Reading a nanobody interface with a Cytophaga Fe-S cluster formation protein

The target is an Fe-S cluster formation protein from Cytophaga, or possibly one domain of it, and the binder is a 115-residue nanobody.

Target sequence: MPAFHQSILPLSITQLALNQIAFIKATKNIPEGYGLRVGVRGSGCSGTSFVLGFDQKKDGDNEYLVEGLPVYIEKKHVLYVAGVELDYEDSEEVTGFIFNTDAPA

Starting nanobody: QVQLQESGGGLVQAGGSLRLSCAVSGIIVSRRNMYWYRQAPGKQRELVAIILKNGRAYYADSAKGRFTISRDNTKNTVYLQMDNLKPEDTAVYYCNAKVRLREYWGQGTQVTVSS

Computed backbone of the complex, before any changes:
Amino acid sequence: MPAFHQSILPLSITQLALNQIAFIKATKNIPEGYGLRVGVRGSGCSGTSFVLGFDQKKDGDNEYLVEGLPVYIEKKHVLYVAGVELDYEDSEEVTGFIFNTDAPA
Amino acid sequence: QVQLQESGGGLVQAGGSLRLSCAVSGIIVSRRNMYWYRQAPGKQRELVAIILKNGRAYYADSAKGRFTISRDNTKNTVYLQMDNLKPEDTAVYYCNAKVRLREYWGQGTQVTVSS
């Protein structure tokens, strides 16, 4: 069989984050065929924030497959999410998804 | 202490080439993502290129096919090769690193492209 070409995901998603995404998808009424949308909001100047949600594929998206989960990223957002890590934190001070862009000192 | 120092800017005619350098001390360029930004007079600063710690590069649409980001890990230096320069590329170019909750910036190097 010929090998299939797959797009290389521009960001990393930790196993903790994948587990939480799967849990939410399984326990909420997320329609079949929806995948994870990762993007940015704002102009990219200041106040730019990461956006995470469930959505259908749209025109202008790159599509990726991560352990069976479709992941959609608008082509114009790829530069801004490249090299970011999507993690999940469940501690006494922070609960939720975290986007890491830095390395330890 | 972390220091980033850009060099290699100057005046060049449209269609020409320049190679910018960012000499880095206090952090290891191969262990983090490194960025080039630019800011034209009267405009907001914009991201031009990123090189990830794994070596993969990404570019703004305005730079694709003309600019190449690279690094020399033995010199701890990041480069931006700029080919087929246009007057619209005129800007101060900054290299940048993001470490924990801090961002480090160089002082910038001026690139001026004449028609």

The site includes the target's helical Val78, Leu79 and Tyr80, the adjoining loop at Ala82 and Gly83, Ile8 and Pro10 near its N-terminus, and its tail from Asp102 to Ala105. Both chains are numbered sequentially, with no antibody scheme. All structures and effects on binding here are a prediction model's judgments, not measurements. Each mutant is built on and compared with the template, the best design so far, and every swap is in the nanobody.

1. What does R32I/Y58W/V99Y do, with one swap in each CDR? Result: It is predicted to impair binding severely, and the model finds no reliable placement. In the template, Arg32 hydrogen-bonds to the backbone of target Pro104, Tyr58 rests against target Pro10, Val78 and Ala82, and Val99 touches target Ala105. Isoleucine cannot make that side-chain bond, and the larger rings may crowd their neighbors.

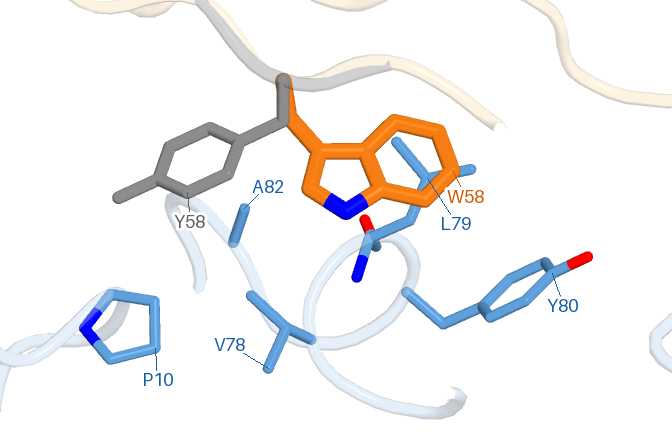
Y58W is overlaid on the template pose near target Pro10, Val78, Leu79, Tyr80 and Ala82, with the old side chain gray, the new one orange and the target blue. Only one of the repeated predictions is pictured each time, with dashes for its possible hydrogen bonds; a bond that most other predictions lack is treated as absent in the text.

2. How does Y35S/R56Y/L101I fare? Result: The calculation strongly disfavors it, leaving the docking uncertain. The template's Tyr35 only grazes target Thr101, and its Leu101 binds target Asp102 through backbone, which isoleucine also has. Arg56 lies against target Ile8, so trading its flexible, charged chain for a ring is one possible cost.

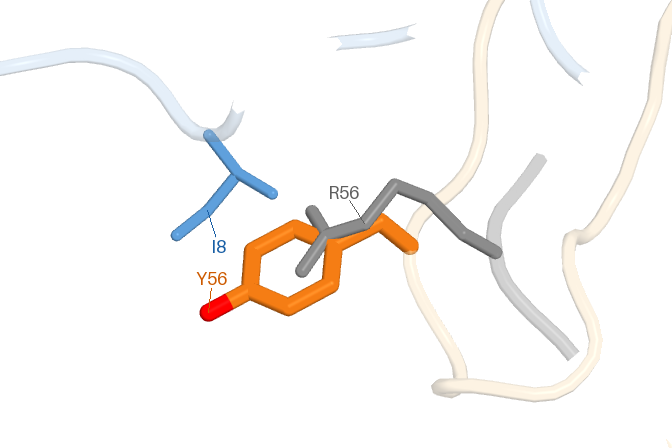
R56Y is shown beside target Ile8.

3. What about R31D/N33Y/L52F, in CDR1 and CDR2? Result: This mutant falls far behind in the prediction, without a dependable pose. Arg31 hardly reaches the target, but Asn33 hydrogen-bonds to the backbone of target Gly83 and Leu52 sits against the same glycine. Two aromatic rings may be too much beside such closely approached backbone.

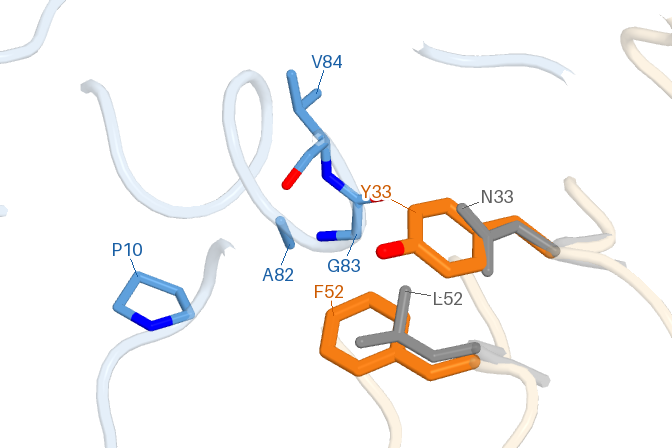
N33Y and L52F are overlaid on the template pose near target Pro10, Ala82, Gly83 and Val84.

4. Does Y58F/L101G, trimming a hydroxyl in CDR2 and a side chain in CDR3, matter? Result: It draws about level by the score, so the template stays. Phe58 covers target Pro10, Val78 and Ala82 as tyrosine does, and Gly101 keeps the backbone bond to target Asp102. Neither deleted group seems essential. Arg56 gains a bond to the backbone of target Ile8, with no evident payoff.

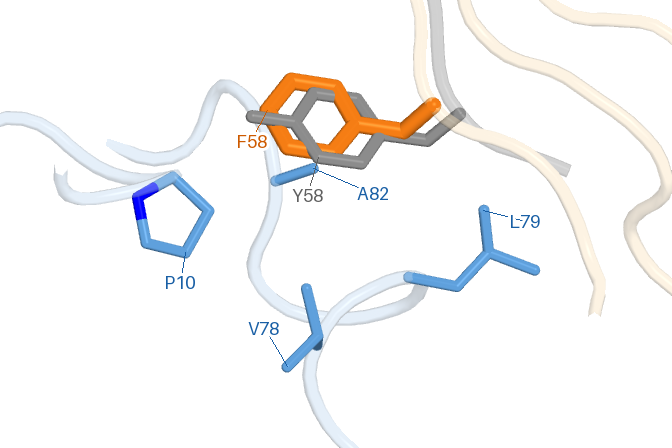
Y58F is shown with target Pro10, Val78, Leu79 and Ala82.

5. And N33H/Y58F, which puts an imidazole in CDR1? Result: Predicted binding is essentially unchanged, and neither swap is kept. His33 preserves asparagine's bond to target Gly83 and also leans against that residue. Phe58 holds the same patch, while Arg56 bonds to the backbone of target Ile8 and Leu9. Extra contacts evidently need not mean a better design.

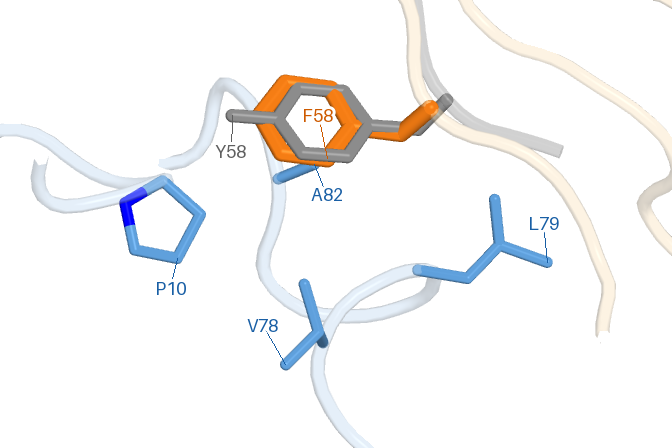
Y58F appears among target Pro10, Val78, Leu79 and Ala82.

6. Where does L52M/Y58F/V99R land? Result: It is far inferior by the score, and no trustworthy complex emerges. Since Phe58 is tolerated in mutants 4 and 5, suspicion falls on the other swaps. Methionine changes the shape presented to target Gly83, and arginine brings length and charge where Val99 meets target Ala105.

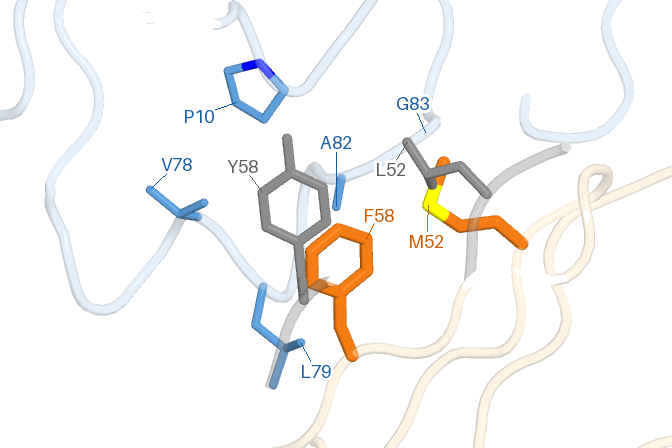
Y58F and L52M are shown with target Pro10, Val78, Leu79, Ala82 and Gly83.

7. What follows from the aromatic swaps N33F/Y59W/R100W? Result: The prediction puts this mutant far behind and cannot settle its position. Phenylalanine lacks the polar group with which Asn33 binds target Gly83. Tyr59 only brushes target Leu79, whereas the backbone of Arg100 bonds to target Asp102 and Ala103, an arrangement that a bulky indole could disturb.

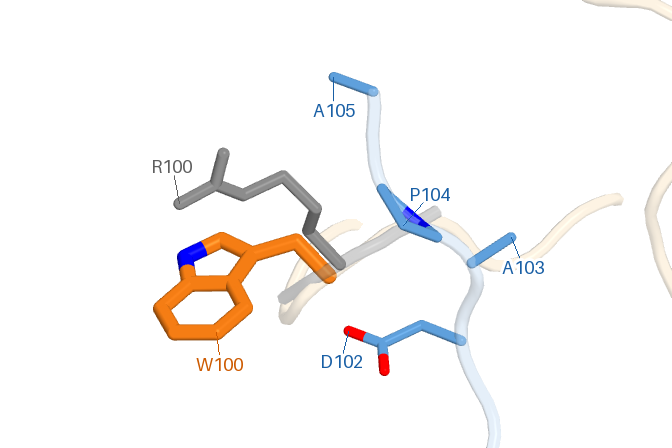
R100W is overlaid on the template pose beside target Asp102, Ala103, Pro104 and Ala105.

8. How does A57T/Y58F/L101G/R102I, spanning CDR2 and CDR3, compare? Result: It comes out ahead in the prediction and becomes the template. Phe58 keeps its nonpolar patch, Gly101 now only skims target Asp102, and Arg56 gains a bond to the backbone of target Leu9. The comparison with mutant 4 implicates Thr57 or Ile102, yet neither touches the target consistently, so the contacts leave the gain largely unexplained.

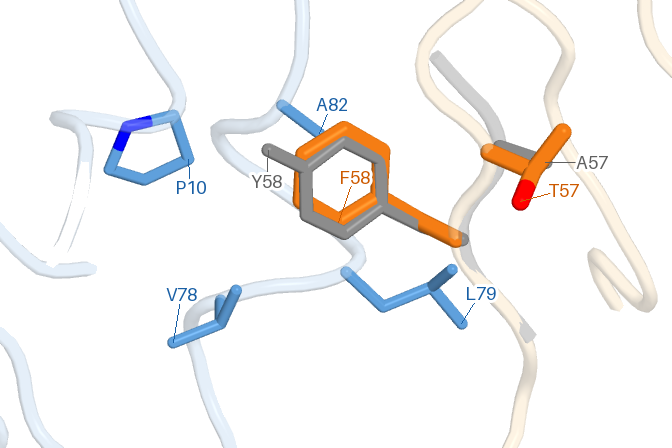
Y58F and A57T are shown near target Pro10, Val78, Leu79 and Ala82.

9. What happens when R32K/R56W/K98E replaces three basic residues? Result: A large loss of binding is predicted, with no credible pose. The template's Arg56 bonds to the backbone of target Ile8 and Leu9, which tryptophan is poorly equipped to reproduce. Arg32 and Lys98 make only glancing contact, but Glu98 would put a negative charge near target Asp102 and may be repelled.

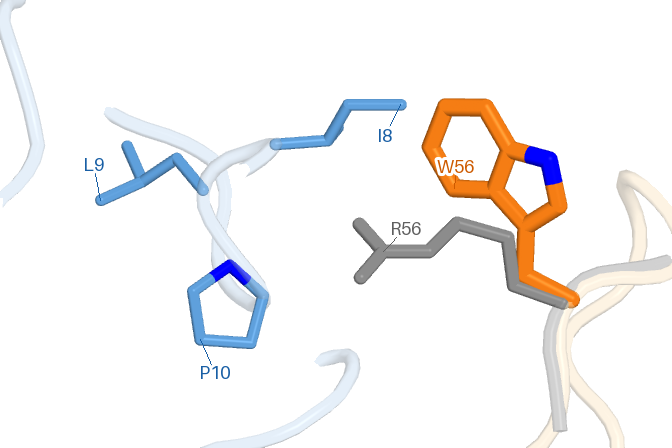
R56W is overlaid on the template pose beside target Ile8, Leu9 and Pro10.

10. What is the effect of N33H/I50K, in CDR1 and CDR2? Result: The calculation favors it, and both swaps carry forward. Ile50 merely touches target Leu79, while Lys50 lies along target Leu79 and Ala82 and hydrogen-bonds to the backbone of Leu79, Tyr80 and Ala82. Carbonyls exposed at a helix end suit an ammonium group well. The binder's Leu52 and Phe58 also extend their packing, and His33 bonds to and rests against target Gly83. Given the neutral mutant 5, lysine is the likelier contributor, though it is not tested alone.

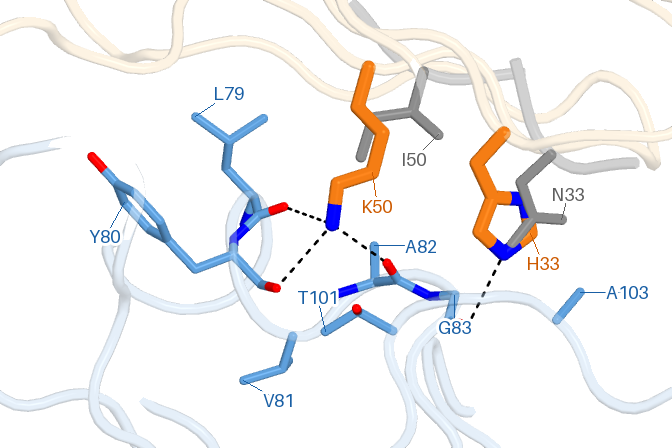
I50K and N33H are shown with target Leu79 through Gly83, Thr101 and Ala103.

11. How does the CDR2 pair K50I/R56E perform? Result: It is heavily disfavored by the calculation, and its placement is unreliable. Both swaps remove donors to target backbone, at the helix end and at Ile8 and Leu9. Earlier templates dock with Ile50, so glutamate, whose negative charge suits carbonyls poorly, may be the more disruptive change.

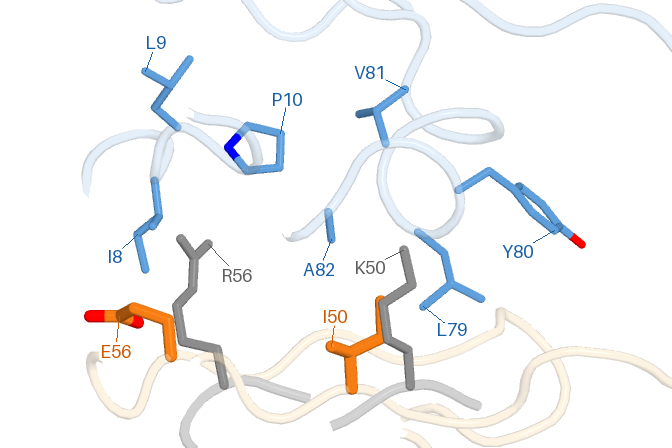
K50I and R56E are shown with target Ile8 through Pro10 and Leu79 through Ala82.

12. What of K50Y/L52I/F58Y, all within CDR2? Result: By the score it is much inferior, with no convincing pose. Tyr58 is tolerated in the starting design, which points toward the other swaps. A rigid Tyr50 is unlikely to reproduce lysine's backbone bonds, and Ile52 branches differently from the leucine that meets target Ala82 and Gly83.

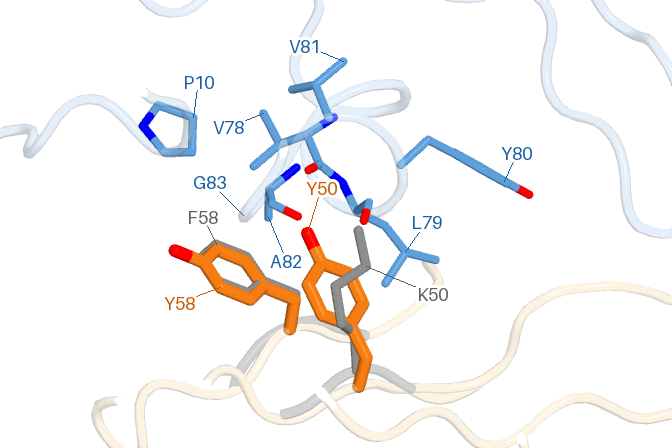
K50Y and F58Y are overlaid on the template pose near target Pro10 and Val78 through Gly83.

13. Next, what does the polar set L52T/R56N/F58R bring? Result: It is predicted to impair binding greatly, and the model cannot dock it with assurance. Leu52 and Phe58 together cover target Pro10, Val78, Leu79, Ala82 and Gly83, a nonpolar surface with little to offer polar replacements. Asn56 may also be too short to reach the backbone of target Ile8 and Leu9.

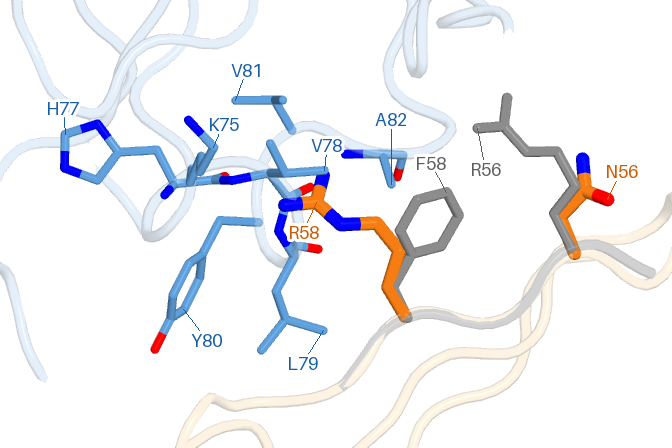
F58R and R56N are overlaid on the template pose near target Lys75 and His77 through Ala82.

14. Where does K53A/Y59F/I102R, which restores the original Arg102, stand? Result: It is superior by the score and takes over as the template. Ala53 grazes target Ala103 but loses lysine's faint contact with Pro104, Phe59 skims target Leu79 as before, and Arg102 has no lasting contact. His33 now rests against target Ala103. A smaller residue 53 may let the tail settle closer, but these modest changes do not establish a cause.

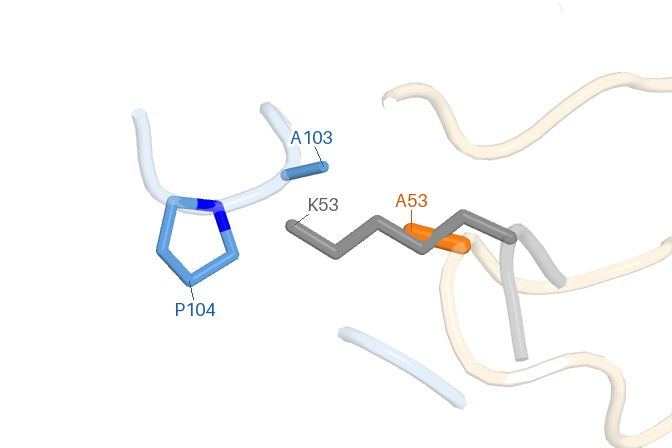
K53A is shown beside target Ala103 and Pro104.

15. What does R56G/F58L/F59I/V99T do by shrinking the CDR2 side chains and adding a hydroxyl in CDR3? Result: It trails by a wide margin in the prediction. Gly56 gives up target Ile8 and Leu9, and Leu58 keeps target Leu79 and Ala82 but loses Pro10 and Val78. Ile59 and Thr99 remain marginal. The binder's Lys50 and Leu52 stop packing against target Ala82, and Arg100 loses its bond to target Asp102. New contact between Lys98 and target Thr101 apparently cannot compensate.

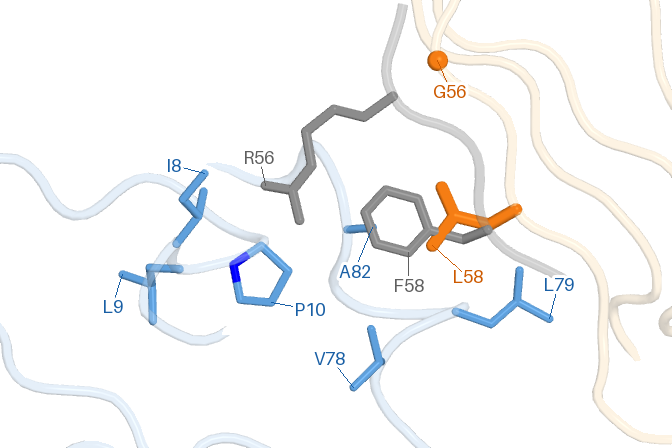
F58L and R56G are shown with target Ile8, Leu9, Pro10, Val78, Leu79 and Ala82.

16. How is L52V/R56I/R100K judged? Result: The calculation disfavors it sharply. Val52 reaches target Gly83 but no longer Ala82, Ile56 loses its hold on the target, and Phe58 slips off target Pro10, although framework Gln44 gains contact with target Gly44. Lys100 retains the backbone bond to target Asp102, so the CDR2 swaps look the likelier causes.

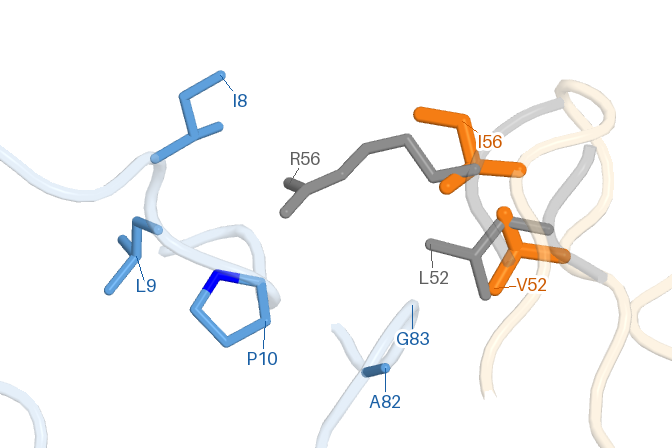
L52V and R56I are shown with target Ile8, Leu9, Pro10, Ala82 and Gly83.

17. And Y35K/K98R/R100K, in CDR1 and CDR3? Result: It is predicted to improve binding, and all three swaps enter the template. Where Lys98 only brushes the tail, Arg98 lies against target Thr101, hydrogen-bonds to it and forms a salt bridge with target Asp102. The broad guanidinium plausibly serves both partners at once. Lys100 keeps its backbone bond to target Asp102 and Gly101 regains one. Lys35 makes no regular contact, though removing tyrosine could make room, so the credit cannot be divided.

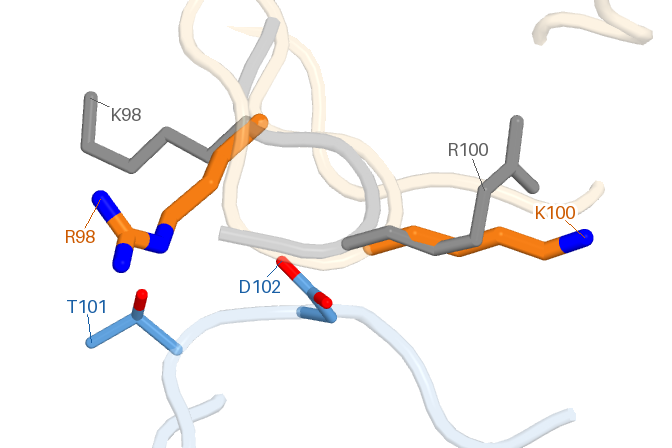
K98R and R100K are shown with target Thr101 and Asp102.

18. What comes of L52T/F58Y/R98Y? Result: It finishes well behind in the prediction, and the nanobody shifts position. Tyr98 meets target Phe50 and Thr101 but forfeits the salt bridge. Thr52 hardly touches target Ala82 and Gly83, Tyr58 retains only target Ala82, and Arg56 loses part of its grip. New contacts, including a salt bridge from Arg32 to target Asp102, seem a poor exchange for the lost CDR2 packing.

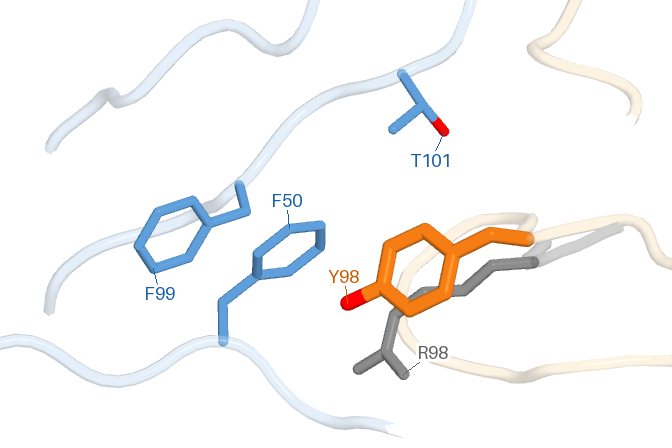
R98Y is shown near target Phe50, Phe99 and Thr101, with the old binder laid onto the new pose.

19. Does R32K/K50R/F59P, which preserves charge and introduces a proline, change anything? Result: It is far inferior by the score, with no secure placement. Arg32 and Phe59 have only fleeting contacts, but proline could distort the backbone beside Phe58. Arginine may also be too broad for Lys50's niche among target Leu79, Tyr80 and Ala82. The two explanations cannot be separated here.

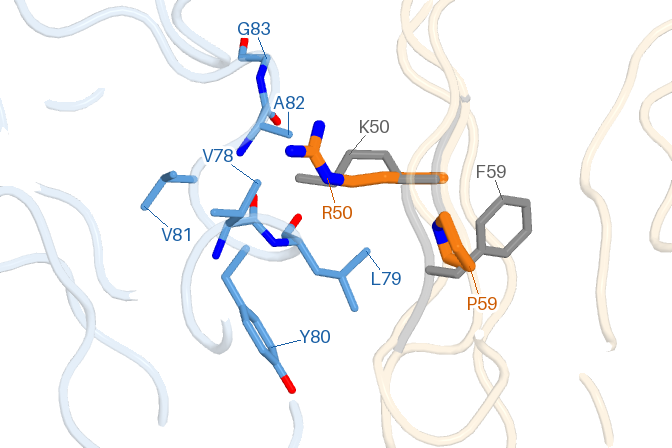
K50R and F59P are overlaid on the template pose near target Val78 through Gly83.

The best design is mutant 17, which comes out far ahead of the start in the prediction and has a confidently modelled interface. It carries N33H/Y35K/I50K/K53A/A57T/Y58F/Y59F/K98R/R100K/L101G.

Final nanobody: QVQLQESGGGLVQAGGSLRLSCAVSGIIVSRRHMKWYRQAPGKQRELVAKILANGRTFFADSAKGRFTISRDNTKNTVYLQMDNLKPEDTAVYYCNARVKGREYWGQGTQVTVSS

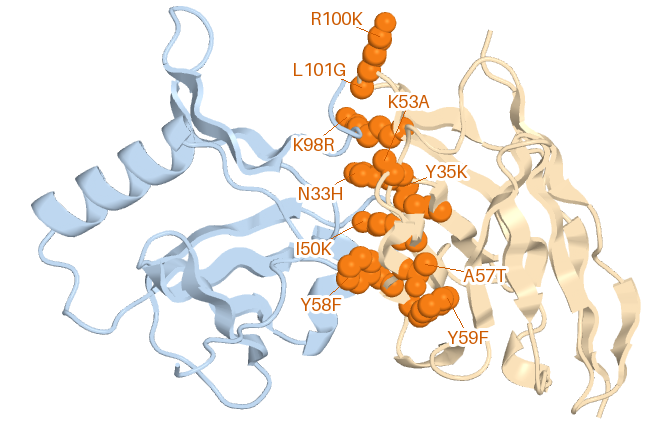
The final complex shows the target in pale blue, the binder in pale orange and side chains that differ from the start as orange spheres.

So what does this target want? The predictions favor hydrogen-bond donors aimed at its exposed backbone: binder Lys50 at target Leu79, Tyr80 and Ala82, Arg56 at target Ile8 and Leu9, and histidine or asparagine at binder position 33 for target Gly83. They favor nonpolar cover alongside, with Phe58 over target Pro10, Val78, Leu79 and Ala82, Leu52 against target Ala82 and Gly83, and framework Leu47 against target Leu79 and Tyr80. At the target's tail, the favored design uses Arg98 to engage Thr101 and Asp102, while binder positions 100 and 101 bond through backbone and tolerate different side chains.

The predictions argue against replacing Lys50, Leu52 or Arg56, putting phenylalanine or tyrosine at 33, straying from those two rings at 58, or placing an acid near target Asp102. Because every mutant combines swaps, these cautions are inferences from recurring patterns rather than verdicts on single residues.